Binding the ribosomal silencing factor RsfS from a Bacillota bacterium poses a mixed chemical problem. The site interleaves aliphatic and aromatic side chains with acidic and basic ones, so an antibody Fv must cover greasy surface while leaving polar groups with partners or access to water.

Target: MHRFRRRWIRPASISSSSWEGIIAASERGESTLTPTEIATHAARIALDKRASDVQILDLQGLTIMTDYFVIASGDNVQLVRAVCNGISEYLEERGVYYRRLEGWDEARWVLMDYGDVIVHVFQDDARKYYDLERLWGDAPRLRPVGEGETLRLVGVDE

Starting design: VH: QVQLVQSGAEVKKPGSSVKVSCKASGGRFKSLNVSWVRQAPGQGLEWMGGIITAEGEINYAQKFQGRVTITADESTSTAYMELSSLRSEDTAVYYCARLIGNDWLIGFWGQGTLVTVSS VL: DIVMTQSPDSLAVSLGERATINCKSSQSITDPHGGMKYLAWYQQKPGQPPKLLIYWAFLRVSGVPDRFSGSGSGTDFTLTISSLQAEDVAVYYCQQGYNGTATFGQGTKVEIK

Predicted structure:
């Protein structure tokens, strides 16, 4: 398995048969979560970590590159990294791993590539400079609502 | 399924013009962000120009400035490229391609339109 | 205009071996804030339109095999095919999207040795 930066190690809280299912899905390029679920959880975690201006861009039907951008802001390097760590730790517990991480050292713009979901965590000046929302102006903007089993995405104006 | 469907092949005489259409369908587009790229037989890809309707931005490659006109009709989701004063070296496959976003990287491509310029 | 230069012009690689294609821009196409890299890679097979493989220098399009990877910054970029397969025989192009224009490299033909 060479698609991930880290080795596949079974967490003690997951049965061997469940772990084998997670590994098989990952080897077929399948996540244990859908792209919508990944985007929704990433946005929820960013809010829980006190990120600001958390948005999801729905790129489905606009491009073939990916399904969602999750975009969040943090005031400083520590917050940006804490948001990124919170997202990655939560998703790893559920068998979902980023394929690539960029921008960690300066943490002005950290990008976590989950394939069909790209997570962007910016400091404010980088957020304004790159302006991904304008770059993808046709994309509907979504936000997470609810918690646990009721967690879902809705339009920003809903 | 998002698709770019181009108008059919054309045979033109030197000195005339050609207008190729590119219709986007199957997507959720509000704006048209399209580049035009040609490929002469046995040659590489050559960018001609493009349009980002959301920004009101049209750019042309220097080589084609003055001969190419790119337009778009958002109500029909159709972009157009018109090349005037055709010469035999303009014989090529002409592609439209949707940009990845509002940047100038190309995302996905139409099927191509062969334009043959001959006497 | 930003000139994109690929190397080599053609490349013959044994099945299962690594293929490396380089692309150099005449000026930086990486944002000076260490951010966006305005580079894409395309695969083109005979009689077909080009197909996007990699955008922003390193992001692989959904459905593109993981043996394809991109890297680089500034002016120097690389496409790597970690284990060449028969279906990878094609011409590969890099393309910059910086500064309101889109310039292509001249292409690299990849063949089985």
């Amino acid at each position: 398995m060479h698609r991930f930066r880290r080795r596949w190690i079974r967490p003690a809280s997951i049965s061997s048969s469940s772990w084998e299912g997670i590994i098989a899905a990952s080897e077929r390029g399948e996540s244990t979560l859908t792209p919508t679920e990944i985007a929704t959880h990433a946005a929820r975690i960013a809010l829980d970590k006190r990120a600001s201006d958390v948005q999801i861009l729905d790129l489905q039907g606009l491009t073939i590159m990916t399904d969602y951008f999750v975009i969040a802001s943090g005031d400083n390097v520590q917050l940006v990294r804490a948001v990124c760590n919170g997202i990655s730790e939560y998703l790893e517990e559920r068998g979902v791993y980023y394929r690539r991480l960029e921008g960690w050292d300066e943490a002005r713009w950290v990008l976590m590539d989950y394939g069909d979901v790209i997570v962007h965590v910016f400091q404010d000046d980088a957020r304004k400079y790159y302006d991904l929302e304008r770059l993808w102006g046709d994309a509907p903007r979504l936000r997470p609502v609810g918690e646990g089993e009721t967690l879902r995405l809705v339009g920003v104006d809903e | 399924q998002v698709q770019l469907v181009q108008s059919g092949a054309e045979v033109k005489k030197p000195g005339s013009s050609v207008k190729v259409s590119c219709k986007a369908s199957g997507g959720r587009f509000k704006s048209l962000n399209v580049s035009w790229v040609r490929q002469a037989p046995g040659q590489g890809l050559e960018w001609m120009g493009g349009i980002i309707t959301a920004e009101g931005e049209i750019n042309y490659a220097q080589k084609f400035q003055g001969r190419v006109t790119i337009t778009a009709d958002e109500s029909t989701s159709t972009a157009y490229m018109e090349l005037s004063s055709l010469r035999s070296e303009d014989t090529a496959v002409y592609y439209c391609a949707r940009l990845i976003g509002n940047d100038w990287l190309i995302g996905f491509w139409g099927q191509g339109t062969l334009v043959t310029v001959s006497s | 205009d930003i000139v994109m230069t690929q190397s080599p012009d053609s490349l013959a690689v044994s099945l299962g071996e690594r293929a490396t294609i380089n692309c150099k821009s005449s000026q930086s196409i990486t944002d000076p804030h260490g951010g966006m890299k305005y580079l894409a890679w395309y695969q083109q097979k005979p009689g077909q339109p080009p197909k996007l493989l990699i955008y922003w220098a390193f992001l692989r399009v959904s459905g593109v095999p993981d043996r394809f990877s991109g890297s680089g910054s500034g002016t120097d970029f690389t496409l790597t095919i970690s284990s060449l397969q028969a279906e990878d025989v094609a011409v590969y192009y890099c393309q910059q999207g910086y500064n309101g224009t889109a310039t292509f490299g001249q292409g690299t033909k990849v063949e089985i040795k």

All structures and outcomes here are computed, and no binding has been measured. Numbering runs sequentially along each chain. Binder residues are marked VH or VL, and unmarked residues belong to the target.

## Trial 1: VH 55 and VL 29

Predicted binding strength for VH E55→L + VL I29→V is lower than for the starting design. VH E55, in CDR-H2, forms a salt bridge with R134, whereas leucine has no charge to offer and finds no lasting contact. VL 29, in CDR-L1, has no stable target contact as either residue. The lost bridge is the likelier cause, though the pairing leaves this unproven.

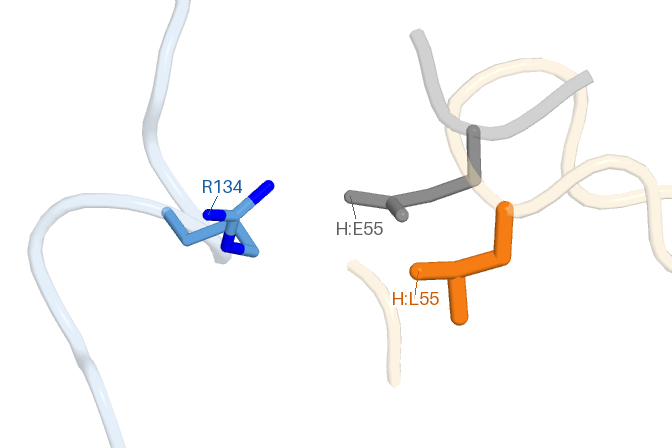
VH E55→L near R134, with the old side chain gray, the new one orange and target residues blue. Only one of the repeated predictions is pictured each time, with dashes for its possible hydrogen bonds; the text counts only contacts that most of the models share.

## Trial 2: VH 102 and VL 62

After VH N102→P + VL S62→D, the binder is expected to hold the target more loosely than the starting design does. In CDR-H3, VH N102 hydrogen-bonds to the backbones of R134 and L135. Proline, which cannot donate a hydrogen bond, only rests against L135. In CDR-L2, VL S62 hydrogen-bonds to D116. Aspartate exchanges that for a backbone bond with I64 and brings negative charge close to D67 and D116. Either lost bonding or repulsion could account for the decline.

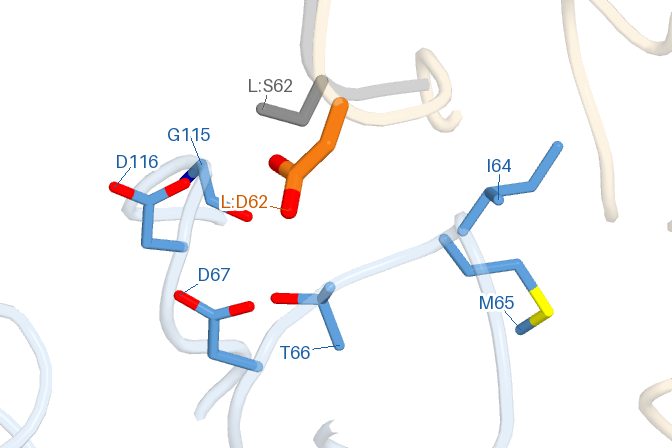
VL S62→D beside I64, D67 and D116.

## Trial 3: VL 33

The binder carrying VL H33→R underperforms the starting design in predicted binding. Both side chains lie against Y129 from CDR-L1, and the variant adds a backbone hydrogen bond to R108. Elsewhere, VH I100 loses contact with M65. A flexible cation may suit this spot less well than a ring, but the contacts do not settle the cause.

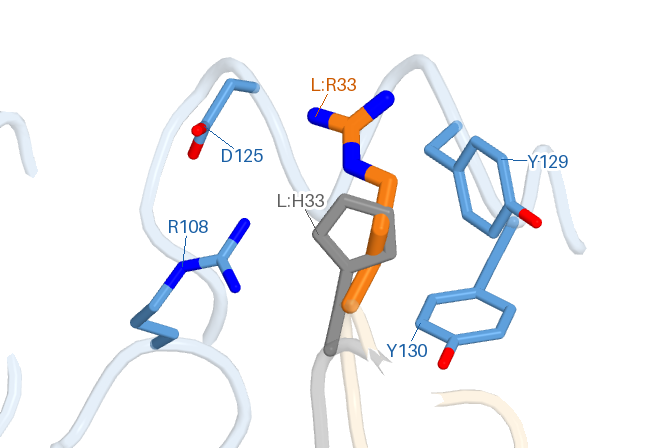
VL H33→R with R108, D125, Y129 and Y130.

## Trial 4: VH 101 and VL 61

Carrying VH G101→L + VL V61→W, the binder is predicted to bind far worse than the starting design. VH G101, in CDR-H3, only grazes L135 and W136, while VL V61, in CDR-L2, sits against I64 and M65. The variant has no reliable modelled placement, so its contacts cannot be read. Both replacements add bulk, making crowding a possible explanation.

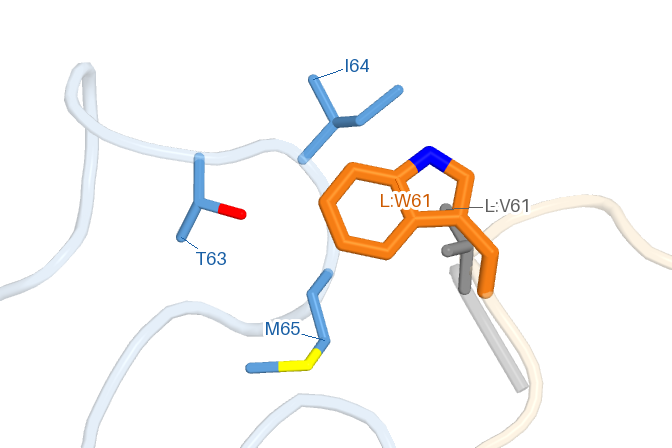
VL V61→W near T63, I64 and M65.

## Trial 5: VH 107

Binding strength for the VH G107→D variant is computed to be higher than for the starting design. This CDR-H3 glycine hardly reaches I64. Aspartate lies against T63 and hydrogen-bonds both to it and to the I64 backbone, while VL W56 gains contact with L135. A short hydrogen-bond acceptor seems well matched to the polar groups of this target loop. The replacement is carried forward.

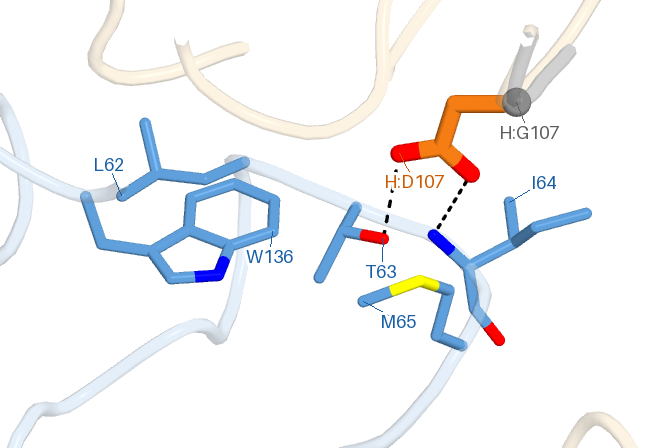
VH G107→D beside T63, I64 and M65.

## Trial 6: VL 60

After VL R60→T, the modelled binder holds on about as tightly as the best design so far. The CDR-L2 arginine lies against R99, putting like charges together, and hydrogen-bonds to it through its own backbone. Threonine keeps that bond and sheds both repulsion and packing, while VL S62 loses a bond to the M65 backbone. These effects may cancel, and arginine stays.

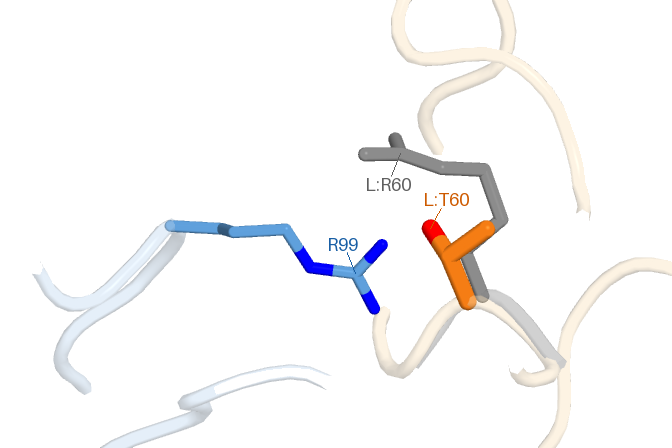
VL R60→T next to R99.

## Trial 7: VH 101 and VL 36

The binder with VH G101→F + VL M36→F falls far short of the best design so far in predicted binding. VH F101 presses against L135 and W136, which glycine only brushes. In CDR-L1, VL F36 keeps methionine's contacts with W109 and Y130 and adds L132 and L135. However, the salt bridge from VH R98 to D138 disappears, as does the backbone bond from VH N102 to L135. The extra hydrophobic contact may come at the expense of CDR-H3's fit.

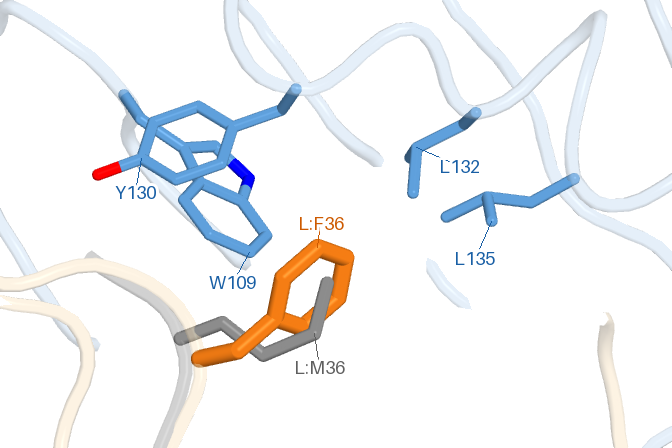
VL M36→F among W109, Y130, L132 and L135.

## Trial 8: VH 101

Carrying VH G101→F alone, the binder is expected to bind worse than the best design so far. The ring again meets L135 and W136, but VH R28 loses its salt bridge to D58 and its bond to the Q60 backbone. A large side chain here may shift the binder or disfavor a loop shape that glycine allows. The steeper fall in trial 7 suggests that VL M36→F adds its own cost in that pairing.

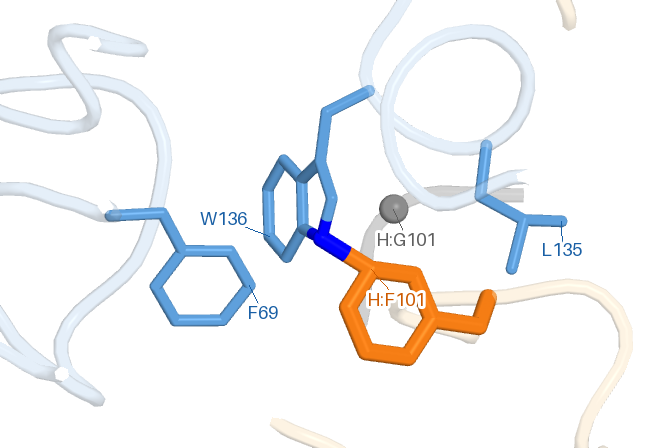
VH G101→F with F69, L135 and W136.

## Trial 9: VL 35

Predicted binding strength for VL G35→F is about level with the best design so far. This CDR-L1 glycine bonds to Y130 through its backbone, whereas phenylalanine lies against E102, G103 and W109. Hydrogen bonds from VL D31 to Y129 and from VH D107 to the I64 backbone are also lost. New packing seems only to offset lost bonding, and glycine stays.

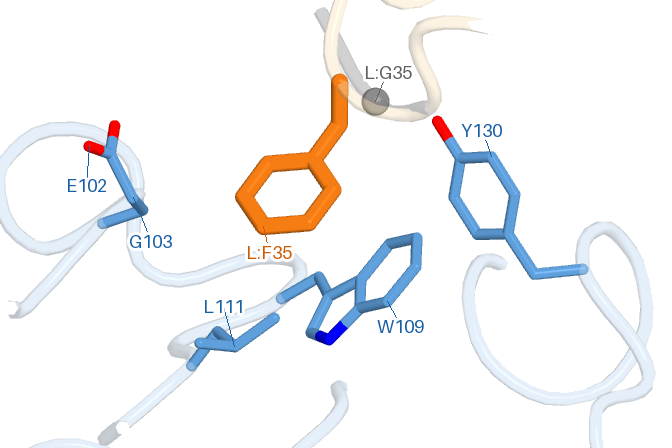
VL G35→F near E102, G103, W109 and Y130.

## Trial 10: VH 107 and VL 61

After VH D107→H + VL V61→E, the computed hold on the target is far looser than for the best design so far. Histidine still bonds to T63 and reaches W136, but gives up aspartate's bond to the I64 backbone. Glutamate keeps valine's contacts with I64 and M65 and bonds to the M65 backbone, yet places a charge against nonpolar side chains. The VH R98 bridge to D138 also goes. Stripping water from the glutamate may be costly, though neither replacement is tested alone.

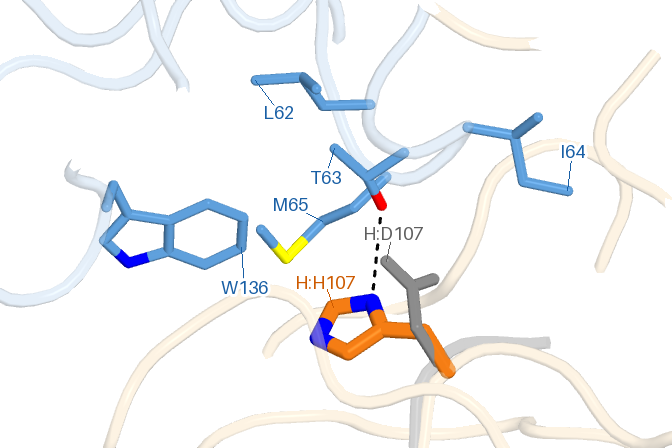
VH D107→H with T63, I64 and W136.

## Trial 11: VH 103 and VL 33

The binder carrying VH D103→L + VL H33→Y outperforms the best design so far in predicted binding. In CDR-H3, leucine keeps aspartate's contact with L135, now pairing two nonpolar side chains. Tyrosine extends histidine's contact with Y129 to R108, D125 and A126, and hydrogen-bonds to the side chain and backbone of D125. A neutral ring with a hydroxyl may suit this patch better than the arginine of trial 3. The gain comes despite losing the VH R98 bridge to D138, and it cannot be divided between the replacements. Both are carried forward.

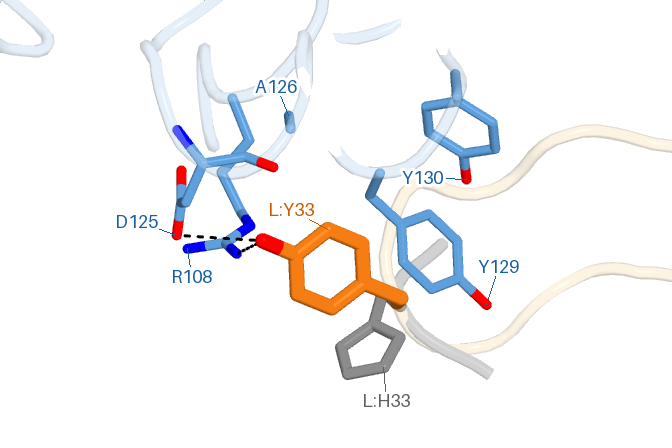
VL H33→Y with R108, D125, A126 and Y129.

## Trial 12: VH 101 and VL 34

Carrying VH G101→L + VL G34→D, the binder is predicted to bind far worse than the best design so far. Beforehand, VH G101 skims L135 and VL G34, in CDR-L1, bonds to Y130 through its backbone. Afterwards, the binder cannot be placed dependably, so contacts offer no explanation. VH L101 is shared with trial 4, which casts suspicion on it without clearing VL D34.

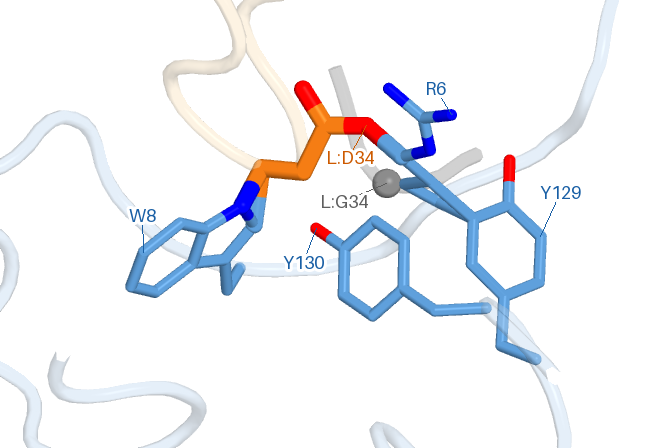
VL G34→D with R6, W8, Y129 and Y130.

## Trial 13: VH 28 and VL 60

Computed binding strength for VH R28→L + VL R60→Y is lower than for the best design so far. From CDR-H1, VH R28 forms a salt bridge with D58, bonds to the Q60 backbone and lies against L62 and P140. Leucine retains only L62. VL Y60 keeps contact with R99 without the repulsion. Since VL 60 tolerates threonine, the loss of VH R28 is the likelier cause.

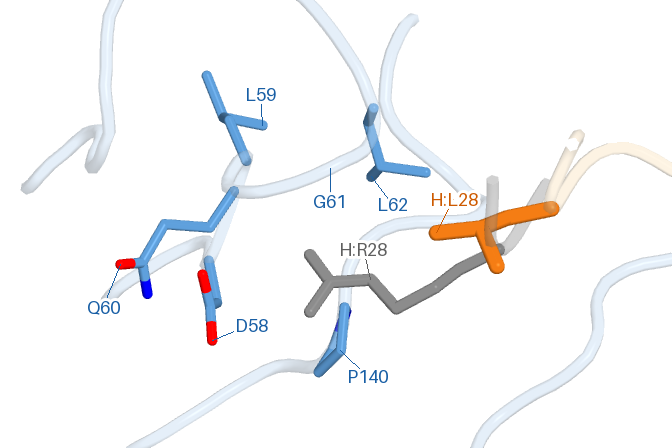
VH R28→L near D58, Q60, L62 and P140.

## Trial 14: VH 102 and VL 58

After VH N102→R + VL F58→L, the binder is expected to hold on more tightly than the best design so far. VH N102 by now only brushes L135, and arginine makes similarly glancing contact with Y129, Y130, D131 and L135. In CDR-L2, leucine keeps phenylalanine's contacts with R100 and E102, loses L111 and adds a backbone bond to R100. The smaller side chain may let the loop settle closer, but the contacts explain the gain only partly and neither replacement is isolated. Both are kept.

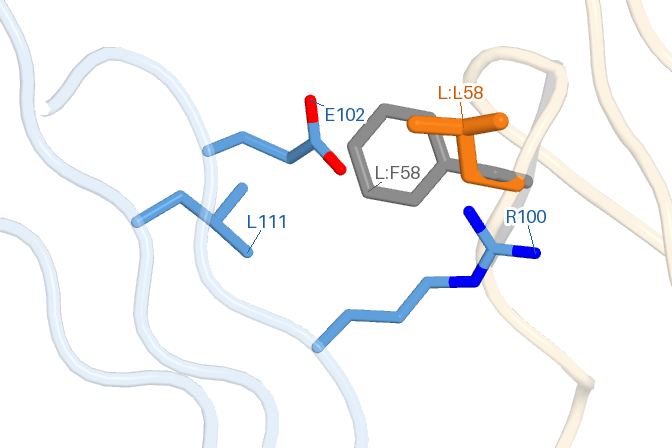
VL F58→L beside R100, E102 and L111.

## What the predictions favor

The best design overall carries VH N102→R + VH D103→L + VH G107→D + VL H33→Y + VL F58→L. Its modelled interface is confident, and its predicted binding is far better than at the start.

Final design: VH: QVQLVQSGAEVKKPGSSVKVSCKASGGRFKSLNVSWVRQAPGQGLEWMGGIITAEGEINYAQKFQGRVTITADESTSTAYMELSSLRSEDTAVYYCARLIGRLWLIDFWGQGTLVTVSS VL: DIVMTQSPDSLAVSLGERATINCKSSQSITDPYGGMKYLAWYQQKPGQPPKLLIYWALLRVSGVPDRFSGSGSGTDFTLTISSLQAEDVAVYYCQQGYNGTATFGQGTKVEIK

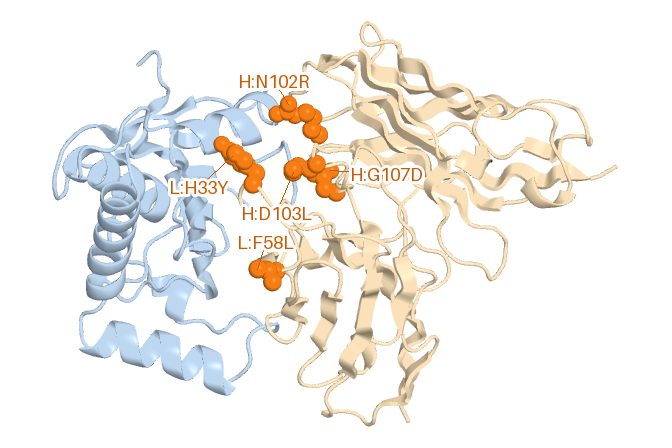
The whole final complex, with the target pale blue, the binder pale orange and side chains that differ from the start as orange spheres.

The predictions favor a nonpolar center. VL W56 covers F69, W109, L111 and H120, with VL M36 on W109 and Y130 and VL L59 on L111. VH I100, VH F108 and VL V61 together cover I64, M65 and W136.

Around it, they favor well-matched polar groups: aspartate at VH 107 for T63, glutamate at VH 55 for R134, arginine at VH 28 for the Q60 backbone and serine at VL 62 for D116. Tyrosine at VL 33 with leucine at VH 103, and leucine at VL 58 with arginine at VH 102, are supported as pairs.

They disfavor bulk at VH 101, where glycine fares best, and arginine at VL 33. On evidence from paired replacements only, they also argue against large or charged residues at VL 61, an acid at VL 62 and phenylalanine at VL 36. Added contact is best sought where it leaves the neighboring loops' fit intact.